# Tuning a minibinder against indole-3-glycerol phosphate synthase

The target was indole-3-glycerol phosphate synthase from Sulfolobus acidocaldarius, an enzyme of tryptophan biosynthesis. Its binding site combined a hydrophobic patch near the N-terminal helix with loops bearing polar, charged and nonpolar side chains.

Target sequence: MPRFLNGWLTDVVQASLSRPKIEKVRDRPIFSLKKSIISAKNSGLNPIIAEYKRRSPSGINVDINIIEYVKFMENNGATGISVLTEEKFFNGSYNDLELVAKNVKLPILMKDFVVSEKQIDSAYNIGADVILLIAKILTERELVSLYKYAKSYGLEAIVEISDEEDLDVALRGNYDFIGVNARNLESLEVSLDRTKKLLQMIPKDRLKIAESGISTRQDIEELRASGADAFLIGTSLLKDQNKIKELI

Starting minibinder, 72 residues in three helices: MLTAAELFDAMIEELLRLALRAPEDEIPRFDAEMERMMREFHEGGDLSVEEVLRMFLEFLREYEERMRRRRQ

A model of the two together, with the target as the first chain:
Amino acid sequence: MPRFLNGWLTDVVQASLSRPKIEKVRDRPIFSLKKSIISAKNSGLNPIIAEYKRRSPSGINVDINIIEYVKFMENNGATGISVLTEEKFFNGSYNDLELVAKNVKLPILMKDFVVSEKQIDSAYNIGADVILLIAKILTERELVSLYKYAKSYGLEAIVEISDEEDLDVALRGNYDFIGVNARNLESLEVSLDRTKKLLQMIPKDRLKIAESGISTRQDIEELRASGADAFLIGTSLLKDQNKIKELI
Amino acid sequence: MLTAAELFDAMIEELLRLALRAPEDEIPRFDAEMERMMREFHEGGDLSVEEVLRMFLEFLREYEERMRRRRQ
């Protein structure tokens, strides 16, 4: 076994693989993100999934209380909540998601790097309603297997794609959602162009979530015109919670 | 329009996604690069969007080229 240096990546990989299963008994119903999105659209609103992250690699550290944040978003028309639970990279925790689950009646996405059934067990037990499955990091066999396992609990799943290869894999299955998280590193000021192209390649009968680069109502309108059904928004809402009133 | 901090966060997240699937013998290189990027961002002063982009793009391009060669 080669000797690894102490680094960020080694710590994150170790934490993802070694994180203990949470054994708590789930005490809330499963809330459907699909139904929540449909309800928001029927009300003439943009379906927004409001994301909470405690810290970021650049050093953004959020002072707002997580419960204060999620209740504000619920009260102002959010369609769902996304909670980062990855410990080493984002300083998240399963406890954060459990606190959210006790305090809102919105669908909750566990935003993490899911690679095992144990992580899906924990997501269910702490009150998540939706998991994230990242096509870039899973083989097609793993993606299918973990999806079926999540569905056995009644959870929904977002299959995240970042390029055409990922999309080809995602389209071979019949998954609840396709999430588009595409970044054009040469033109980040217009990063939405690649996201819009990928969205346009997804059949109309699939629910689509745009996952990054969203800060203005114009961004939402352009993504919706390209086929997005819902919008995952983090940093912009953490910087200014009242922005949700402009975006819905 | 992303700020430099927002871009840096997106780049680190993408790097982590790639590393989680990379061949085991590439892991030390990902670790070294992430450590360098974190150090340069936090100790280097106010980096521009362009500087952050270049930091990430050069590594990604080199990684993709190495992966392409392994398949040949």
């Amino acid at each position: 076994m080669p000797r690894f240096l102490n680094g960020w990546l080694t710590d994150v990989v170790q934490a993802s693989l070694s994180r203990p299963k949470i054994e708590k008994v789930r005490d809330r119903p499963i809330f459907s993100l699909k139904k929540s999105i449909i309800s928001a659209k029927n009300s003439g609103l943009n379906p927004i999934i409001a994301e909470y992250k405690r810290r970021s690699p650049s050093g953004i550290n959020v002072d707002i209380n997580i419960i204060e944040y999620v209740k504000f978003m619920e009260n102002n028309g959010a369609t769902g909540i996304s909670v980062l639970t990855e410990e080493k990279f984002f300083n998240g925790s399963y406890n954060d998601l459990e606190l959210v689950a006790k305090n809102v009646k919105l669908p909750i996405l566990m935003k993490d790097f899911v690679v095992s059934e144990k992580q899906i067990d924990s997501a269910y037990n702490i009150g998540a309603d939706v998991i994230l499955l990242i096509a870039k990091i899973l083989t097609e066999r793993e993606l299918v297997s973990l999806y079926k396992y999540a569905k056995s609990y009644g959870l929904e799943a977002i299959v995240e794609i970042s390029d055409e290869e990922d999309l080809d894999v995602a389209l071979r299955g019949n998954y609840d959602f396709i999430g588009v998280n595409a970044r054009n590193l040469e033109s980040l000021e217009v990063s939405l162009d690649r996201t819009k192209k990928l969205l346009q390649m997804i059949p109309k009968d699939r629910l689509k979530i745009a996952e990054s680069g969203i800060s203005t109502r114009q961004d939402i309108e352009e993504l919706r015109a390209s086929g997005a059904d819902a919008f995952l928004i983090g940093t912009s809402l953490l910087k200014d919670q009242n922005k949700i009133k402009e975006l819905i | 329009m992303l700020t430099a901090a927002e871009l840096f966060d997106a780049m680190i997240e993408e790097l982590l996604r790639l590393a989680l699937r990379a061949p085991e013998d590439e892991i030390p290189r990902f670790d070294a690069e992430m450590e360098r990027m974190m150090r340069e961002f936090h100790e280097g002063g106010d980096l521009s969007v362009e500087e952050v982009l270049r930091m990430f793009l050069e590594f990604l391009r080199e990684y993709e080229e190495r992966m392409r060669r392994r398949r040949q």

The binder's first helix ran past target Pro57 and Ser58 to the patch formed by target Leu9, Phe89, Phe113 and Ile137. Its second helix met the target's N-terminal segment, and its third lay against the loop around target Leu185.

All structures and binding outcomes here were computed, not measured. Each variant was built on and compared with the parent sequence, the best design up to that point. Residues belong to the binder unless marked as the target's.

## 1. Arg17Leu + Glu24Pro + Leu53Arg

Relative to the parent sequence, Arg17Leu + Glu24Pro + Leu53Arg did not alter the predicted association. On helix 1, position 17 traded a salt bridge with target Glu160 for packing against target Lys136. On helix 3, position 53 moved from target Leu185 and Glu186 to target Leu188, while Pro24 made no lasting contact. The parent sequence was retained.

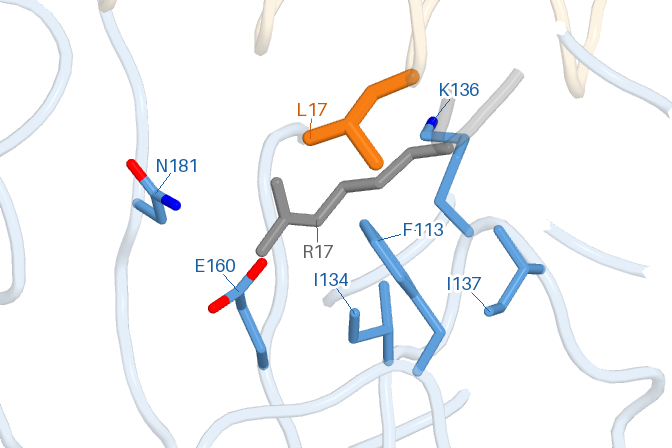
Arg17Leu near target Lys136 and Glu160, with the old side chain gray, the new one orange and target residues blue. These views use one predicted model apiece and draw its polar contacts as dashes; the text goes by what most predictions agree on, which may be fewer bonds.

## 2. Met38Leu + Phe41Asn

For Met38Leu + Phe41Asn, the prediction was reduced binding, and the pair was discarded. On helix 2, Met38 had rested against target Pro57, and Phe41 against target Ser58. The variant could not be placed reliably, but shorter side chains, one of them polar, may have covered that loop less well.

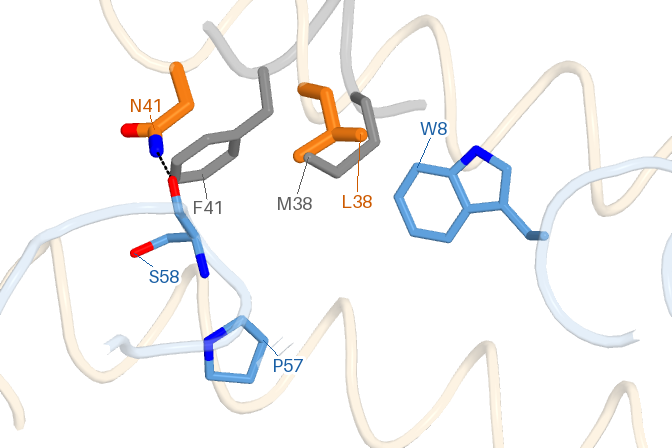
Met38Leu + Phe41Asn beside target Trp8, Pro57 and Ser58.

## 3. Leu2Val + Glu14Met + Asp31Ser

Modeling suggested that Leu2Val + Glu14Met + Asp31Ser loosened binding, so the parent sequence stayed. Leu2 and Glu14 had made little contact, whereas Asp31 on helix 2 had hydrogen-bonded to the backbone of target Leu9. With no dependable structure for the variant, the cause remained open.

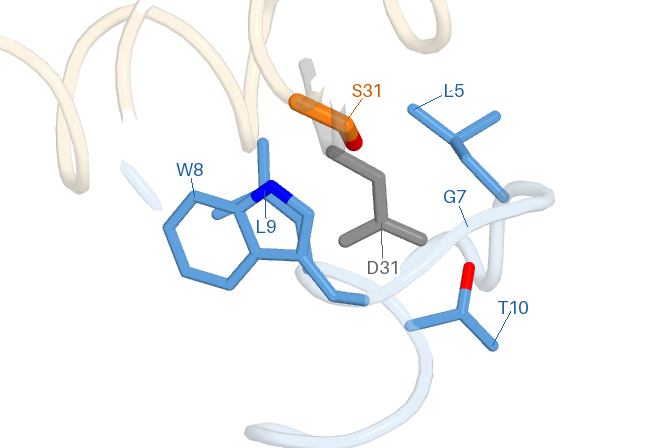
Asp31Ser beside target Gly7, Trp8 and Leu9.

## 4. Glu6Tyr + Arg17Leu + Asp31Met

The Glu6Tyr + Arg17Leu + Asp31Met change was neutral for predicted binding and was not kept. The binder shifted: Tyr6 hydrogen-bonded to target Ser212, Leu17 reached target Phe113, Ile134 and Ile137, and Met31 met target Trp8. These contacts may have offset the lost salt bridges to target Lys239 and Glu160.

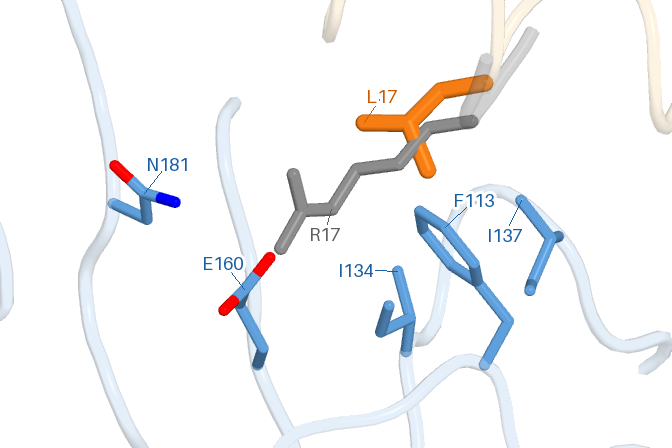
Arg17Leu among target Phe113, Ile134, Ile137 and Glu160.

## 5. Leu7Trp + Leu18Glu + Arg21Trp

The Leu7Trp + Leu18Glu + Arg21Trp variant was predicted to bind worse and was dropped. Along helix 1, Leu7 had touched target Leu188, Arg21 had lain against target Lys136 and Ile137, and Leu18 had only grazed the site. The tryptophans may have been too bulky, though the new arrangement was uncertain.

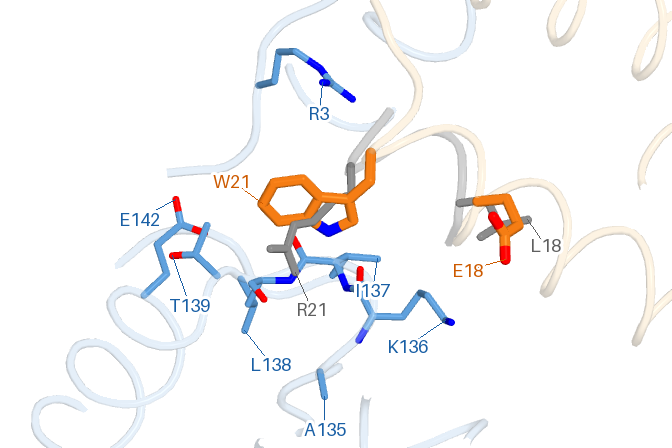
Leu18Glu + Arg21Trp near target Lys136, Ile137 and Leu138.

## 6. Ala5Met + Phe8Thr + Arg17Met

The binder with Ala5Met + Phe8Thr + Arg17Met was a slightly weaker predicted hit and was set aside. Ala5 had sat against target Ile60, Phe8 had covered target Pro57 and Ser58, and Arg17 had paired with target Glu160. No trustworthy placement emerged to show what replaced those contacts.

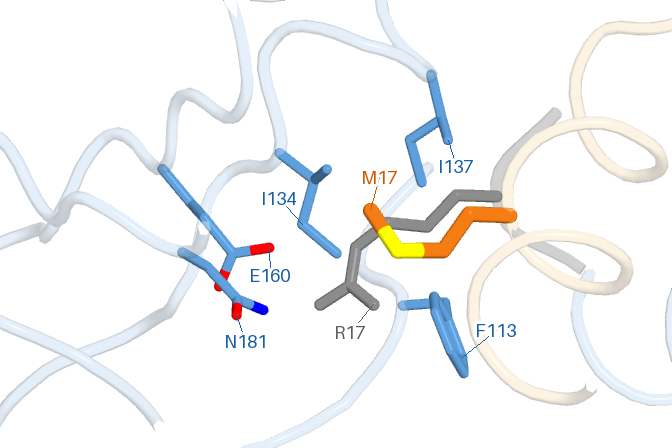
Arg17Met near target Phe113, Ile137 and Glu160.

## 7. Ile12Phe + Glu24Tyr

Compared with the parent sequence, Ile12Phe + Glu24Tyr left the computed association about the same and was not adopted. Phe12 kept isoleucine's contacts with target Pro57 and Phe89 and added target Trp8. Tyr24 reached target Met1 and Arg3. Packing by Glu6 and Asp9 diminished, perhaps cancelling what the aromatic rings added.

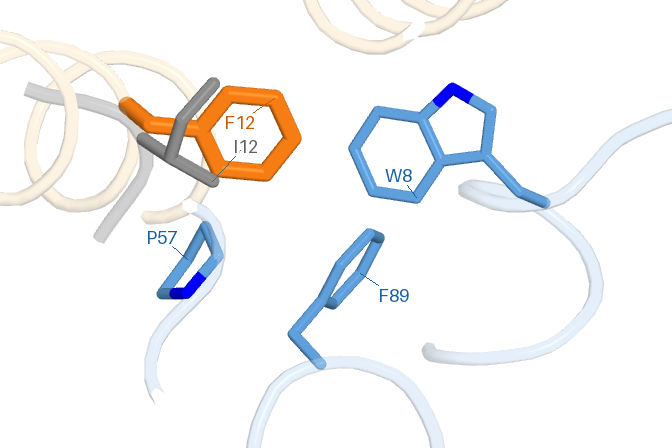
Ile12Phe among target Trp8, Pro57 and Phe89.

## 8. Glu14Asn + Arg17Ile

The prediction for Glu14Asn + Arg17Ile was no real effect on binding, leaving the parent sequence in place. Asn14 found target Leu185, and Ile17 settled against target Lys136 and Ile137. However, target Glu160 lost its arginine partner and lay close to binder Glu13, where repulsion between like charges may have offset the packing.

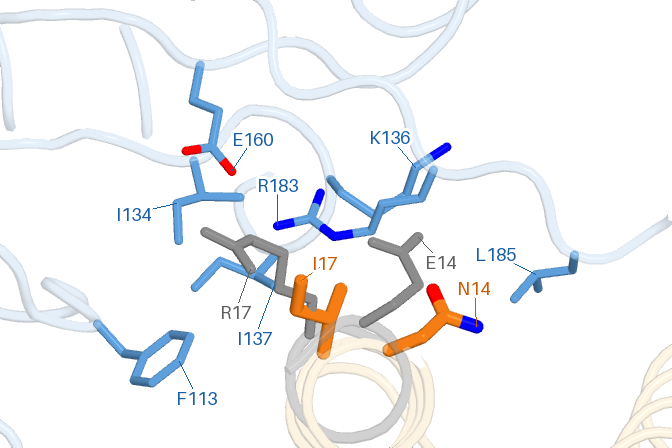
Glu14Asn + Arg17Ile near target Lys136, Ile137, Glu160 and Leu185.

## 9. Arg17Ile + Leu20Ile + Leu53His

The modeled complex suggested that Arg17Ile + Leu20Ile + Leu53His tightened binding, and it became the parent sequence. Ile17 exchanged the salt bridge for contact with target Lys136, while Ile20 kept leucine's partners, target Phe113 and Ile137. His53 touched target Ser187 and Leu188 and hydrogen-bonded to the backbone of target Leu185, which a leucine side chain cannot do. That bond plausibly contributed, but no mutation was tested alone.

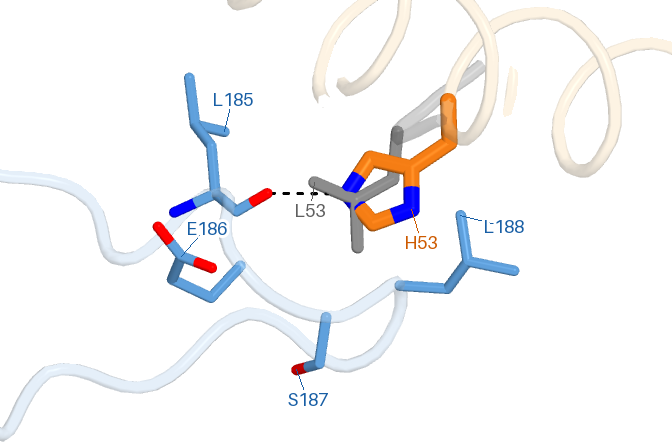
Leu53His beside target Leu185, Glu186, Ser187 and Leu188.

## 10. Phe8Leu + Met34Trp

The Phe8Leu + Met34Trp change was predicted to be neutral and was not carried forward. The smaller Leu8 touched only target Ser58, and Trp34 on helix 2 met target Trp8 and Leu9, as methionine had. The binder shifted, gaining a backbone hydrogen bond to target Leu188 but losing other packing around target Ser58.

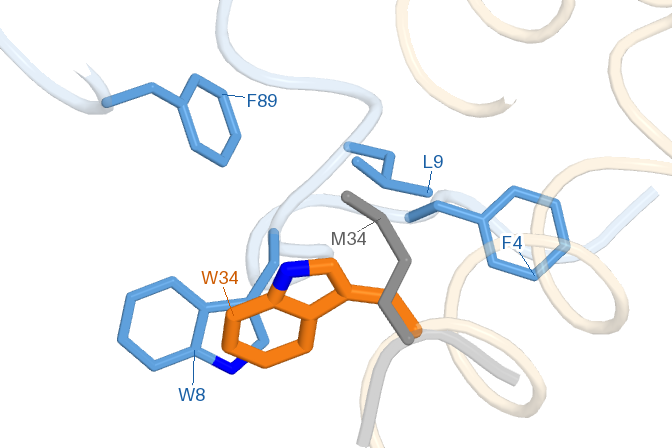
Met34Trp among target Phe4, Trp8, Leu9 and Phe89.

## 11. Ala5Gln + Asp31Arg

The Ala5Gln + Asp31Arg variant brought no predicted gain or loss, so the parent sequence stood. Gln5 added hydrogen bonds to target Ser56 and Ser58. Arg31 gave up those to target Leu9 and Thr10 for a salt bridge with target Asp11. Overall, it looked like an even exchange of polar contacts.

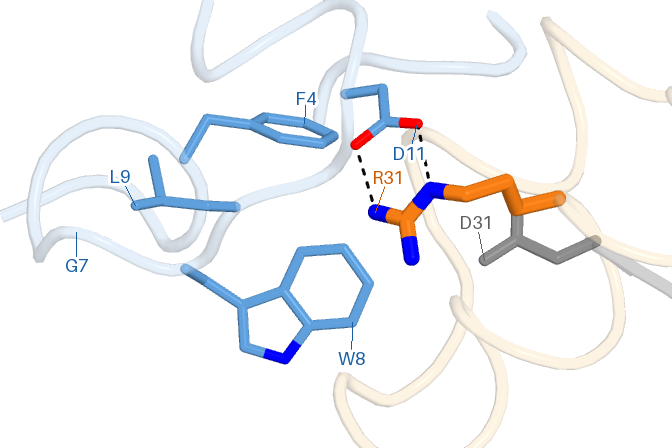
Asp31Arg near target Gly7, Leu9 and Asp11.

## 12. Ala10Tyr + Met38Leu + Phe56Ile

The binder with Ala10Tyr + Met38Leu + Phe56Ile was a weaker predicted hit and was discarded. Position 10 moved from target Arg183 to target Val190, and position 38 from target Phe4 to target Trp8. On helix 3, Ile56 scarcely reached target Leu185, which phenylalanine had covered. Losing the ring may have mattered, although Met38Leu had also appeared in an earlier setback.

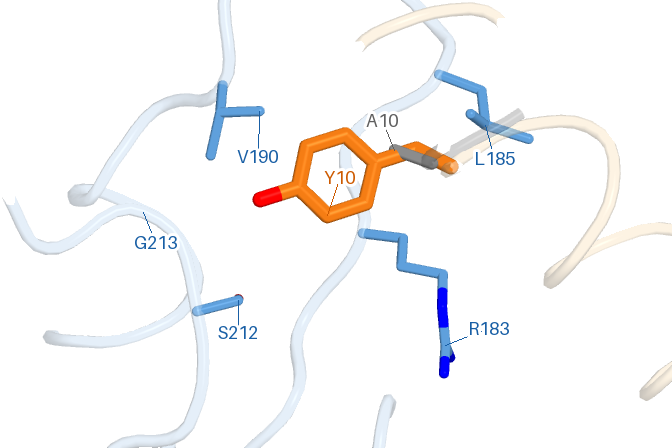
Ala10Tyr near target Arg183, Leu185 and Val190.

## 13. Leu16Ile + Ile20Met

Relative to the parent sequence, Leu16Ile + Ile20Met strengthened the predicted association, and both mutations were carried forward. Ile16 kept target Phe89 and Phe113 and added target Leu9. Met20 held target Ile137 while exchanging target Phe113 for target Val13. Both positions stayed hydrophobic, suggesting that the gain came from a better fit against the target's N-terminal helix.

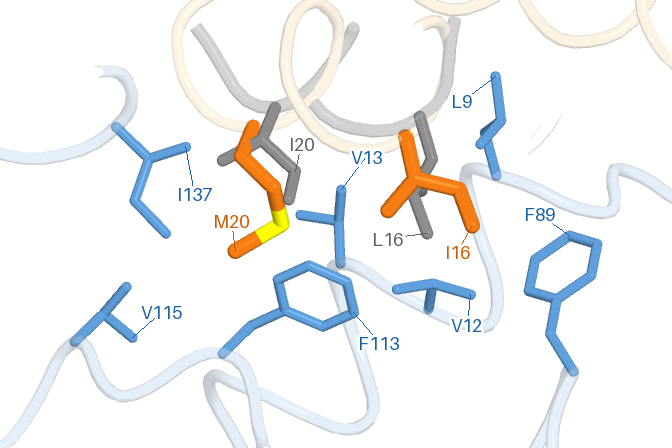
Leu16Ile + Ile20Met among target Leu9, Val13, Phe89, Phe113 and Ile137.

## 14. Met20Ile + His53Arg

For Met20Ile + His53Arg, the prediction was reduced binding, and the variant was dropped. Ile20 returned from target Val13 to target Phe113. Arg53 hydrogen-bonded to the backbone of target Leu185 and Glu186 but lost histidine's packing against target Ser187 and Leu188. The compact ring may have suited this loop better, though either mutation could have been responsible.

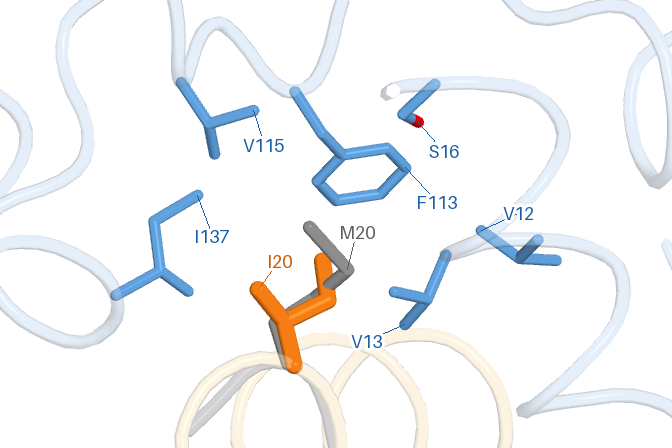
Met20Ile near target Val13, Phe113 and Ile137.

## 15. Asp31Glu + His42Ala

The modeled complex suggested that Asp31Glu + His42Ala did not change binding, and neither mutation was kept. The longer Glu31 still bonded to the target backbone, at Trp8 and Leu9. On helix 2, Ala42 touched target Ser58 without histidine's hydrogen bond, which was apparently dispensable or compensated for.

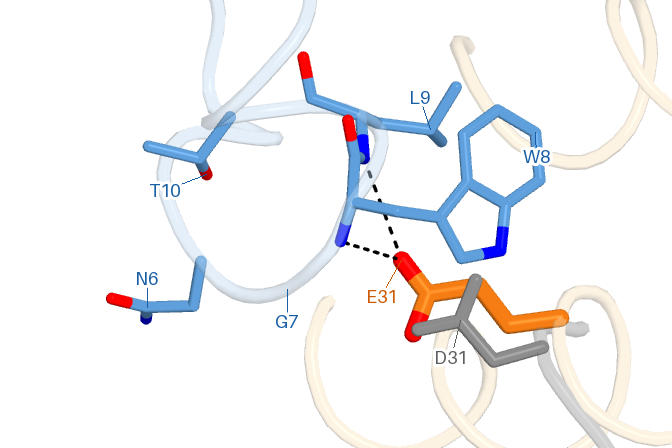
Asp31Glu beside target Gly7, Trp8, Leu9 and Thr10.

## 16. Glu13Ile + Met20Ile + Asp31Asn

The Glu13Ile + Met20Ile + Asp31Asn change helped predicted binding slightly, giving a new parent sequence. Ile13 kept contact with target Phe90, a natural partner for a nonpolar side chain, while Glu14 took over the salt bridge to target Arg183. Ile20 met target Phe113 and Ile137, and its backbone bonded to target Arg3. Asn31, whose amide can both donate and accept hydrogen bonds, engaged the backbone of target Asn6 and Leu9. The small gain could not be assigned to one mutation.

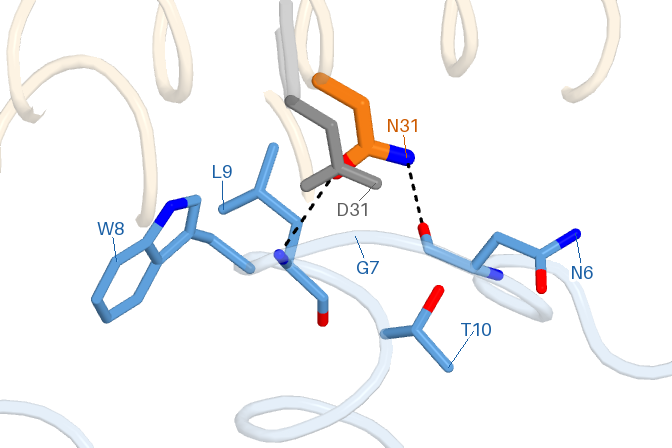
Asp31Asn beside target Asn6, Gly7 and Leu9.

## 17. Met1Trp + Ile16Glu

The Met1Trp + Ile16Glu variant was predicted to bind far worse and was rejected. Met1 had lain against target Leu188 and Glu189, and Ile16 among target Leu9, Phe89 and Phe113. Burying a charge in that oily patch would probably be costly, but the variant had no reliable placement, and tryptophan may have shared the blame.

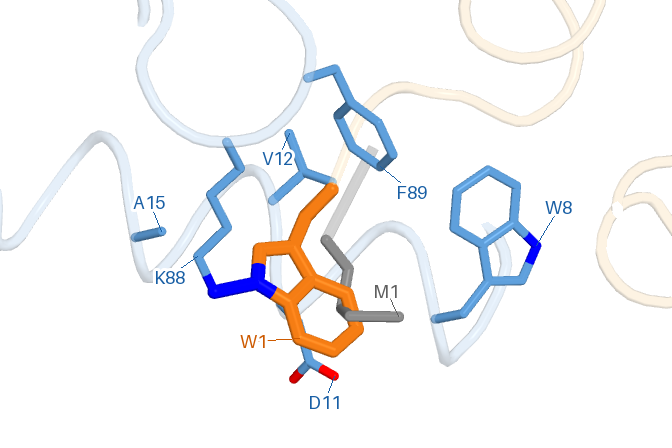
Met1Trp near target Trp8, Val12 and Phe89, with the old binder laid onto the new pose.

## 18. Asn31Asp + Val49Ile

The binder with Asn31Asp + Val49Ile was a comparable predicted hit, so the parent sequence remained. Asp31 bonded to target Thr10 and the backbone of target Trp8 and Leu9. Position 49 on helix 3 had no stable target contact before or after, suggesting that aspartate and asparagine were nearly interchangeable at 31.

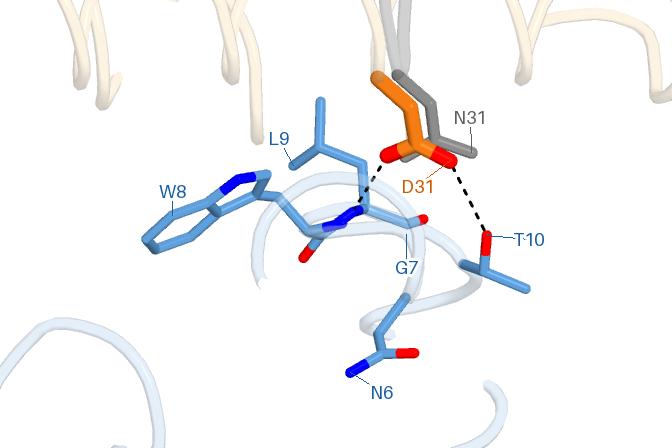
Asn31Asp beside target Trp8, Leu9 and Thr10.

## 19. Ile20Trp + Asn31Val + Phe56Val

Against the parent sequence, Ile20Trp + Asn31Val + Phe56Val weakened the computed association and was not kept. The binder shifted, with Trp20 spreading across the target's N-terminal residues but leaving target Phe113. Val31 touched target Phe4 without asparagine's hydrogen bonds, and Val56 lost target Leu185. Tryptophan's wider reach apparently did not make up for those losses.

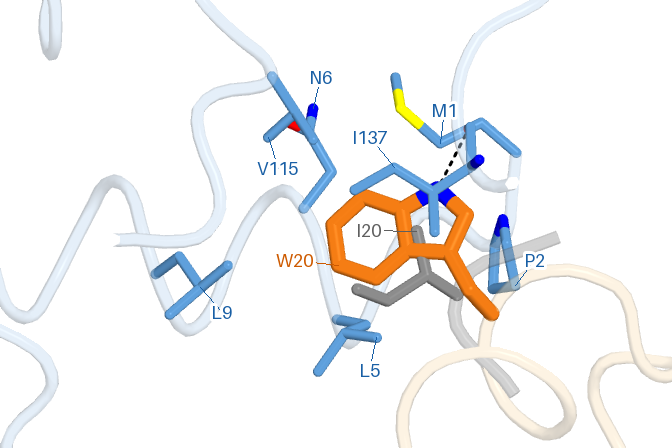
Ile20Trp among target Met1, Pro2, Leu5, Leu9 and Ile137.

## The resulting design and what the target wants

The best design was variant 16, predicted to bind far better than the start, with moderate confidence in its modeled interface. It carried Glu13Ile + Leu16Ile + Arg17Ile + Leu20Ile + Asp31Asn + Leu53His.

Final sequence: MLTAAELFDAMIIELIILAIRAPEDEIPRFNAEMERMMREFHEGGDLSVEEVHRMFLEFLREYEERMRRRRQ

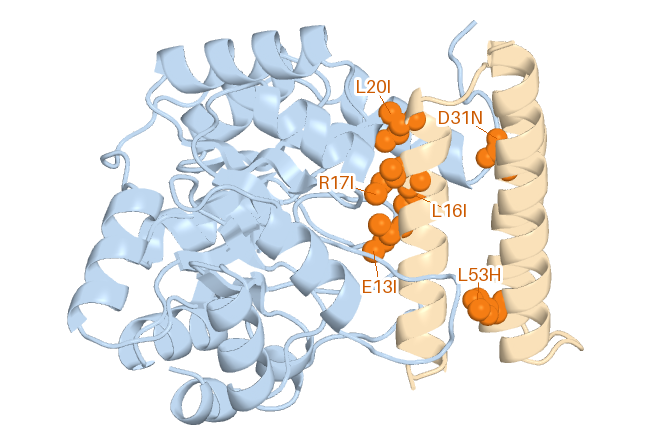
The final complex, with the target pale blue, the binder pale orange and side chains that differ from the start as orange spheres.

Because mutations always came in groups, preferences at single positions are inferences. The predictions favored a stripe of medium-sized hydrophobic side chains on helix 1: isoleucine at 12, 13, 16 and 17, and isoleucine or methionine at 20. Together these faced target Leu9, Phe89, Phe90, Phe113 and Ile137.

Around that stripe, the favored designs used polar groups to engage the target's backbone: Asp9 at target Ser58, asparagine or aspartate at 31 beside target Leu9, and His53 at target Leu185. They also kept Phe8 and Phe41 against target Ser58, Met38 near target Trp8, and Phe56 over target Leu185.

Extra contacts alone did not ensure better predicted binding. The predictions argued against combinations that put a charge at 16, placed tryptophan at 7, 20 or 21, replaced His53 with arginine, or trimmed the side chains at 38, 41 and 56.